The target is a bacterial PAS domain-containing protein, or possibly one domain of it.

Target sequence: MSGETYVNNKETLLATILDNWHKPIVFVDANHIIQYMNVPAQRHYAKWGTVVGKSIFDCHNDNSRKIIQDAYRQLKDGAEEVLFTTNEKHRVYMRGVRDSKGTLLGYIERYEPPVGK

Starting nanobody, numbered sequentially along the chain: DVQLVESGGGLVQAGGSLGLSCAASGTISRGENMGWYRQAPGKQREMVATSTSIGRTYYADSAKGRFTISRDNAKNTVYLQMNSLKPEDTAVYYCNYGELTVVGDTGNYWGQGTQVTVSS

Co-folded model of the target and the binder:
């Protein structure tokens, strides 16, 4: 196998960059279907098995669905990202992913440490 | 492990009021979501009210304007004040303690339920 580039197309390069990112990245589309998980996300969510291609609502109760739907509504209304849940370890944001025309394509999950950390 | 204990259920006449409480104990993560569901005979369990980890509240349409959820994070306790009760509010009321990610619920705990009966 040659040591030359394996990144001679843009899709492969971008996926490789995301797989080398140090944080989990999960992309969910506008129909709430999980479409992509980078390698760190695959490790982080390994106990869930194969979830790409599934609706996020299959694995959430009605309370959680309401929270997610309200956050997504705020993205549709123009917010760049929305704090939608928190715990001892993280503040968790839903961040919109938009094309160059501003169309909301879906969202990613983004983590911050608790305030004052 | 999280254990949930509901209290405050009972029999009340239509138009009356009732307060429910739910105390959570065990391995508690601060700022998780707590809420109330109910299940009437022959019906699916439905959400009634949610108090989220970020301080938001949500209500089912049937509860808006009559029910108020509140919480005391120091006691890990959630409350449901039910006013203007109707016979159709008759159900077993369940407390829920939840943890979520975008992928799914990572913790989902239920109490034993408390019966609320509203007579006409």
């Amino acid at each position: 196998m040659s040591g030359e580039t394996y990144v001679n197309n843009k899709e492969t390069l971008l996926a490789t960059i995301l797989d080398n990112w140090h944080k989990p990245i999960v992309f969910v589309d506008a129909n709430h279907i999980i479409q992509y998980m980078n390698v760190p996300a695959q490790r982080h969510y390994a106990k869930w098995g194969t979830v790409v291609g599934k609706s996020i609502f299959d694995c959430h109760n009605d309370n959680s669905r309401k929270i997610i739907q309200d956050a997504y509504r705020q993205l549709k209304d123009g917010a760049e990202e929305v704090l939608f849940t928190t715990n001892e370890k993280h503040r968790v944001y839903m961040r919109g992913v938009r094309d160059s025309k501003g169309t909301l394509l879906g969202y990613i999950e983004r983590y911050e440490p608790p305030v004052g950390k | 492990d999280v254990q949930l204990v509901e209290s405050g259920g009972g029999l009340v006449q239509a138009g009356g009021s009732l307060g429910l409480s739910c105390a959570a104990s065990g391995t508690i993560s601060r700022g998780e979501n707590m809420g109330w569901y109910r299940q009437a005979p022959g019906k699916q369990r439905e959400m009634v009210a949610t108090s989220t980890s970020i301080g938001r509240t949500y209500y089912a349409d049937s509860a808006k304007g009559r029910f108020t959820i509140s919480r005391d994070n120091a006691k890990n306790t959630v409350y449901l004040q039910m006013n203007s009760l109707k016979p159709e509010d008759t159900a077993v009321y369940y407390c829920n303690y939840g943890e979520l990610t975008v992928v799914g619920d990572t913790g989902n705990y239920w109490g034993q339920g408390t019966q609320v009966t509203v007579s006409s």

All structures and effects on binding described here are a model's predictions, not measurements.

The first design changes Leu100 to Pro in the binder's CDR3, where leucine packs against target residues His60, Ser64, Ile67, Ile68 and Phe84. In the prediction, this mutant looks like a step backward. It has no reliable binding arrangement, probably because proline shortens a well-placed hydrophobic side chain and constrains the loop. The starting nanobody remains the parent sequence.

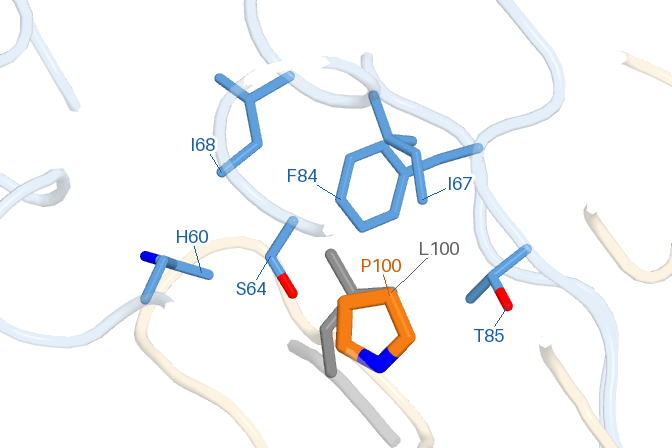
Leu100 to Pro, with the old side chain gray, the new one orange, and target residues including His60, Ile67 and Phe84 blue. Only one of the repeated predictions is pictured each time, with dashes for its possible hydrogen bonds; the text counts only contacts that most of the models share.

Next comes Gly104 to Asp, at a CDR3 position whose backbone hydrogen bonds to target His60. The predicted effect is to weaken binding. The complex becomes uncertain, perhaps because a carboxylate suits the nearby aromatic side chains of the target poorly. Glycine stays.

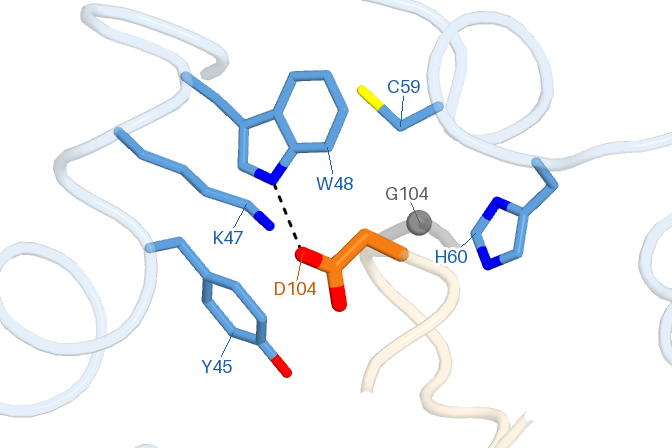
Gly104 to Asp, with target Tyr45, Trp48, Cys59 and His60.

The neighboring replacement is Asp105 to Asn. Aspartate packs against target His60 and hydrogen bonds to Ser64 and the backbones of Cys59 and Asn61. The predicted call is reduced binding. The model cannot settle on a placement, which suggests that this network needs the carboxylate: an amide trades one acceptor for a donor and loses the charge. Aspartate is retained.

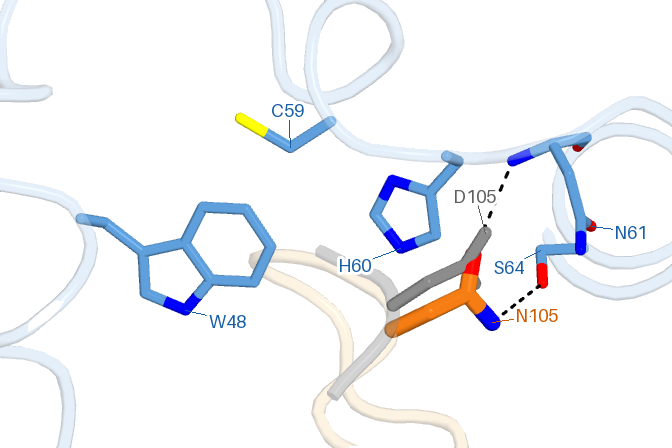
Asp105 to Asn, with target Cys59, His60, Asn61 and Ser64.

Val102 to Leu alters a CDR3 residue that touches Phe84 and Glu109 on the target's strands and hydrogen bonds to Glu109 through its backbone. This mutant looks like an improvement in the model. Leucine also reaches target Val26, Val28 and Tyr107, and its backbone bond shifts to His60, although binder Leu100 loses its contact there. The broader hydrophobic packing may help in this setting. This design becomes the parent sequence.

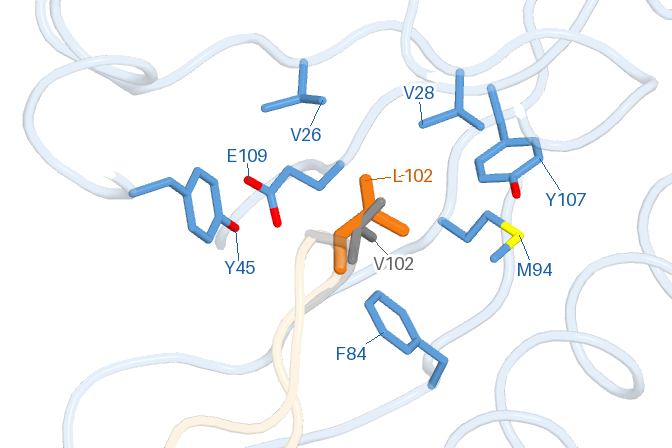
Val102 to Leu, with target Val26, Val28, Phe84, Tyr107 and Glu109.

In CDR2, Ile54 to Leu reshapes a side chain lying along the target strand from Leu83 to Thr86. The replacement is expected to leave binding about as it is. Leucine keeps these contacts except Thr85, while binder Ser53 loses its hydrogen bond to Thr85 and binder Tyr37 disengages from target Asp62. The strand apparently accepts either isomer, and isoleucine stays.

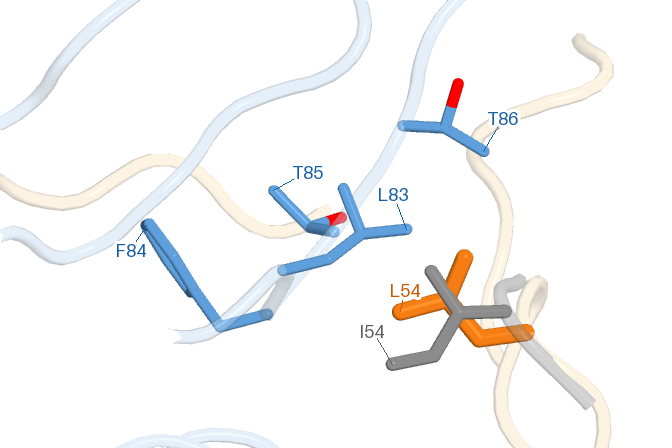
Ile54 to Leu, with target Leu83, Phe84, Thr85 and Thr86.

Ser29 to Gly removes a CDR1 side chain that only grazes target Glu88. The prediction is essentially no change in binding. Glycine makes no persistent contact, and binder Tyr37 loses its hydrogen bond to the backbone of target Asp62. Serine probably contributes little, but the parent sequence stands.

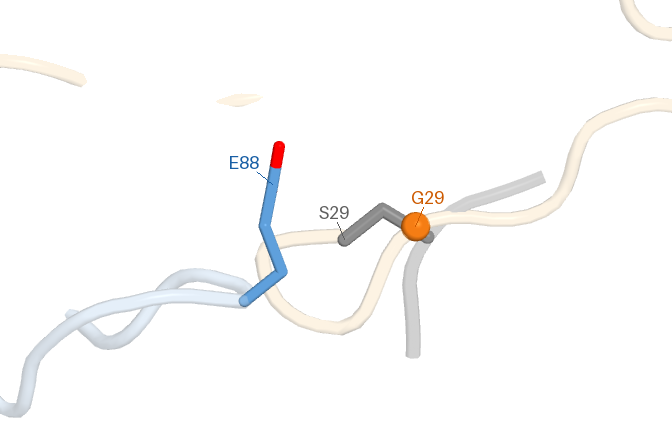
Ser29 to Gly, with target Glu88.

Gly98 to Thr adds a side chain at a CDR3 position with no lasting target contact. The modelled mutant looks like a step forward. Threonine hydrogen bonds to target Asn61, and binder Asn33 gains packing against target Ile67. A small, neutral hydroxyl seems to suit this polar loop, and replacing glycine may also steady CDR3. The replacement is carried forward.

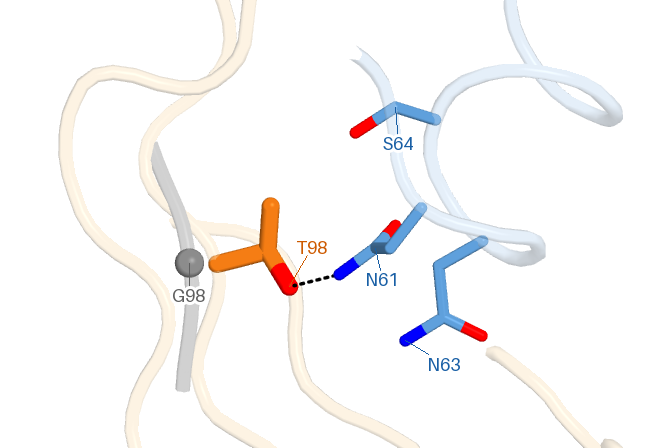
Gly98 to Thr, with target Asn61, Asn63 and Ser64.

Thr101 to Leu enlarges a CDR3 residue whose backbone hydrogen bonds to target His60. Its computed effect on binding is negligible. Leucine keeps that bond and packs against target His44, Tyr45, Val92 and Tyr111. Binder Leu102 also gains a backbone bond to Tyr45, and binder Val103 touches target Ile34. Why these additions bring no benefit is unclear. Threonine stays.

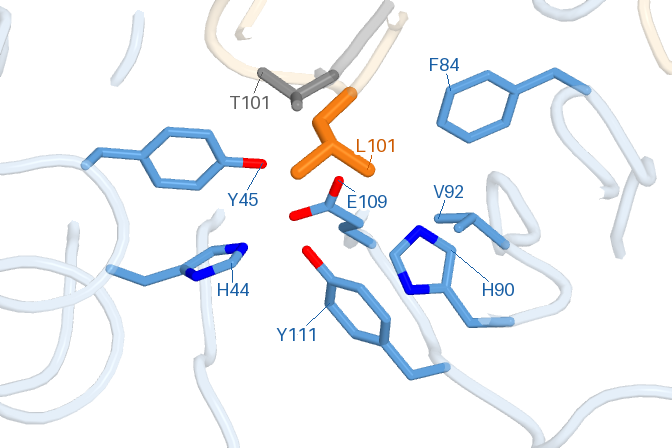
Thr101 to Leu, with target His44, Tyr45, Val92 and Tyr111.

Thr98 to Asp puts a charge on the binder residue that now hydrogen bonds to target Asn61. The predicted call is sharply reduced binding. No dependable complex emerges. A carboxylate may be costly to shield from water here, and unlike a hydroxyl it cannot donate a hydrogen bond. The parent sequence keeps threonine.

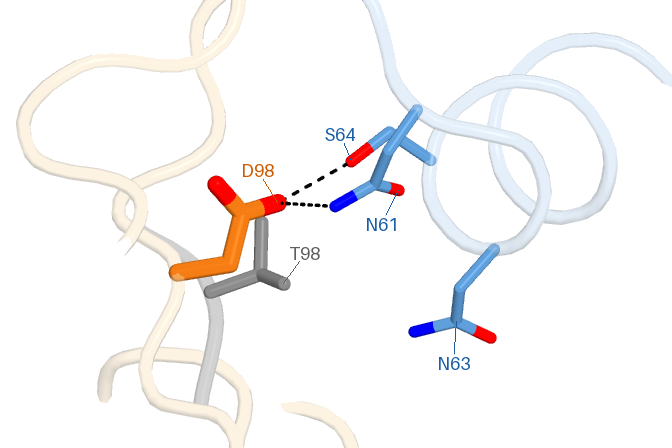
Thr98 to Asp, with target Asn61, Asn63 and Ser64.

Thr52 to Lys changes a CDR2 residue resting on Ile67 of a target helix. This mutant looks like a large step backward in the prediction. Its position on the target is left in doubt, plausibly because a long, charged side chain fits badly against a hydrophobic surface. The replacement is discarded.

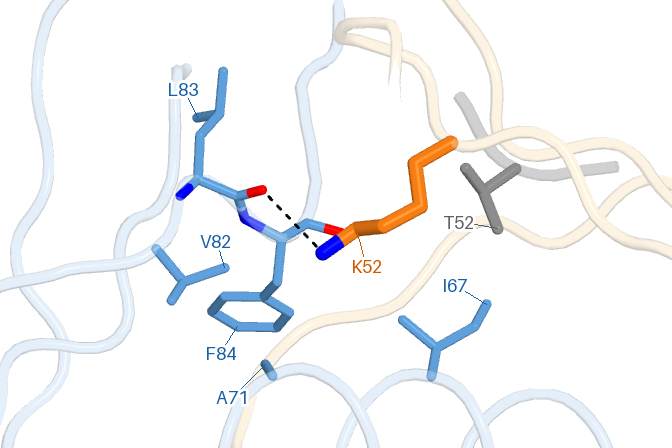
Thr52 to Lys, with target Ile67, Ala71, Leu83 and Phe84.

Gly104 to Pro returns to the CDR3 backbone that bonds to target His60. The expected effect is to weaken binding greatly. The model finds no convincing arrangement. Proline lacks an amide hydrogen and restricts backbone angles, either of which could disrupt that bond. Glycine again stays.

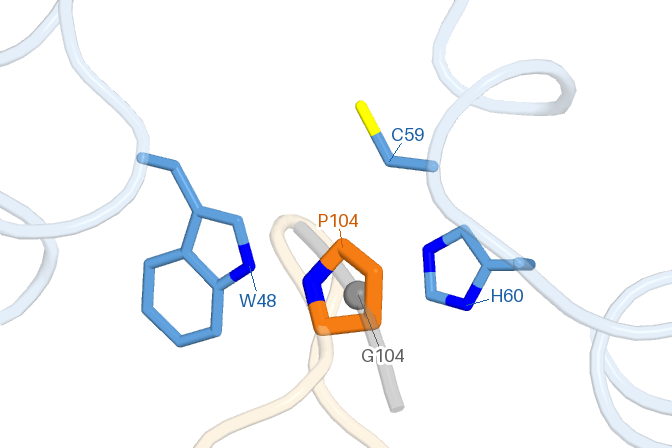
Gly104 to Pro, with target Trp48, Cys59 and His60.

Asn108 to Asp alters another CDR3 residue that hydrogen bonds to target Asn61. The prediction is much poorer binding. Yet the bond survives, and binder Thr106 gains a backbone bond to target Lys47, so the contacts do not explain the loss. As at position 98, additional negative charge near Asn61 may be unfavorable. Asparagine is retained.

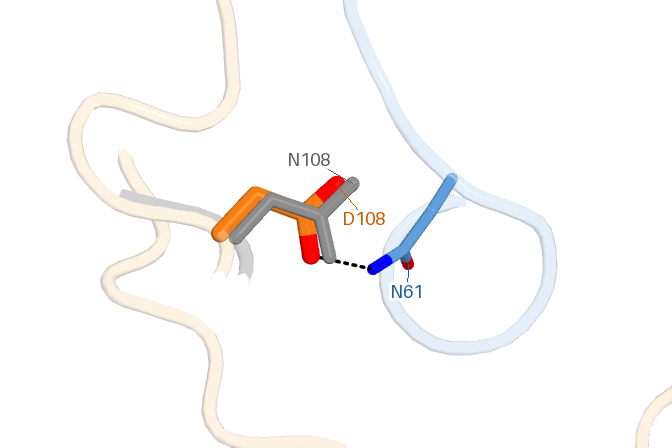
Asn108 to Asp, with target Asn61.

In CDR1, Arg30 to Ser shortens a side chain that only brushes target Asn87 and Glu88. In the model, this mutant looks neither better nor worse. Serine makes the same marginal contacts, suggesting that arginine gains little from the nearby glutamate. The parent sequence is unchanged.

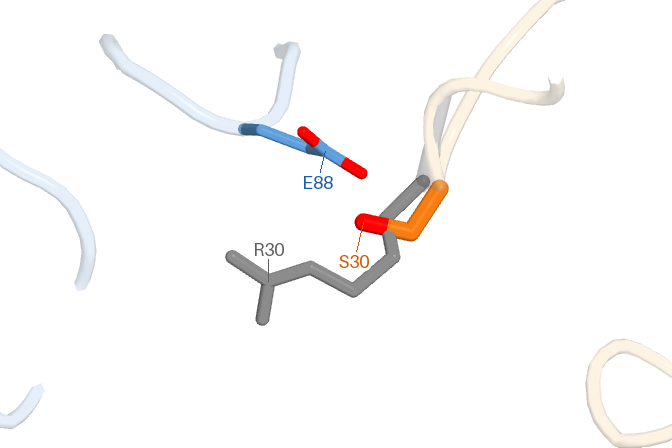
Arg30 to Ser, with target Glu88.

Leu102 to Val restores the original CDR3 residue, where leucine touches target Phe84, Tyr107 and Glu109 and its backbone bonds to His60. This is predicted to leave binding roughly as it is. Valine keeps those contacts and adds target Ile56 and a backbone bond to Glu109. Binder Thr101 packs against target Tyr45, and binder Arg56 is no longer close to the like-charged target Arg73. Leucine stays, though its earlier advantage seems to depend on context, since Thr98 is now present.

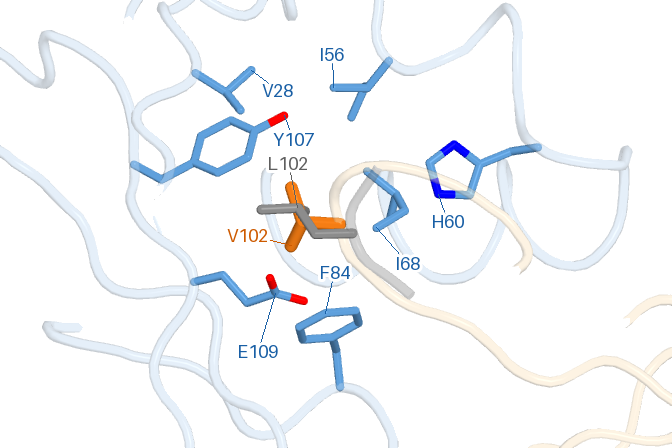
Leu102 to Val, with target Ile56, His60, Phe84, Tyr107 and Glu109.

Gly104 to Val places a branched side chain on the CDR3 residue whose backbone bonds to target His60. The predicted call is greatly enhanced binding. Valine preserves the bond and packs against target Tyr45, Trp48 and Cys59. Binder Ser53 and Thr101 gain hydrogen bonds to target Thr86 and Tyr45, respectively, and Leu100 regains His60. Valine likely fills a hydrophobic recess without aspartate's charge or proline's backbone ring. This design becomes the parent sequence.

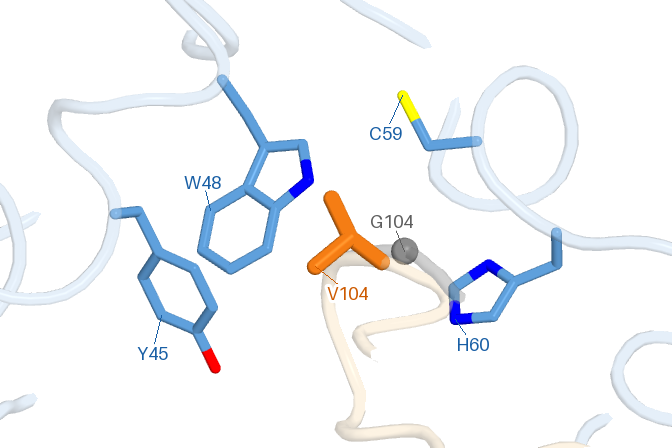
Gly104 to Val, with target Tyr45, Trp48, Cys59 and His60.

Ser29 to Asn lengthens the CDR1 residue that lightly touches target Asn87 and Glu88. The modelled mutant looks about equal to the parent sequence. Asparagine packs against Glu88, while binder Ser53 loses a hydrogen bond to target Thr86. As with glycine, this peripheral position seems to matter little, and serine stays.

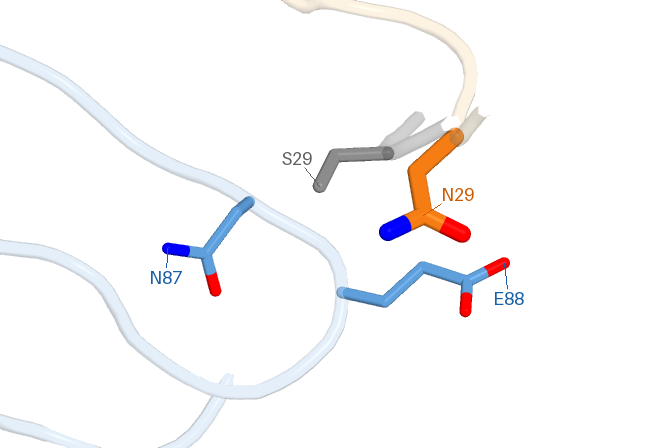
Ser29 to Asn, with target Asn87 and Glu88.

The best design overall combines Gly98 to Thr, Val102 to Leu and Gly104 to Val. It has a confidently modelled interface and is predicted to bind far better than the starting nanobody.

Its sequence is: DVQLVESGGGLVQAGGSLGLSCAASGTISRGENMGWYRQAPGKQREMVATSTSIGRTYYADSAKGRFTISRDNAKNTVYLQMNSLKPEDTAVYYCNYTELTLVVDTGNYWGQGTQVTVSS

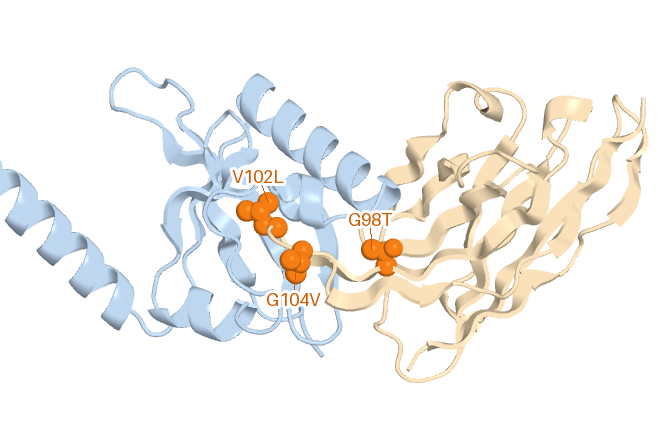
The whole final complex, with the target pale blue, the binder pale orange and the side chains that differ from the start as orange spheres.

For this target, the predictions favor a hydrophobic CDR3 anchored by hydrogen bonds around target His60. The binder does well with leucine at 100 against target Ile67, Ile68 and Phe84, leucine or valine at 102 against the strands, and especially valine at 104 beside Tyr45, Trp48 and Cys59. Binder Val103, never varied, extends this packing. Near target Asn61, the preferred binder residues are aspartate at 105 and neutral threonine and asparagine at 98 and 108.

A second patch sets the binder's compact Thr52 against target Ile67 and isoleucine or leucine at 54 along the strand. Binder Tyr37 and Thr50 bond to target Asn63, and Arg56 and Tyr58 to Asp70, though these four are untested. Binder positions 29, 30 and 101 tolerate the replacements tried without gain. The predictions argue against proline at 100 or 104, aspartate at 98, 104 or 108, asparagine at 105 and lysine at 52.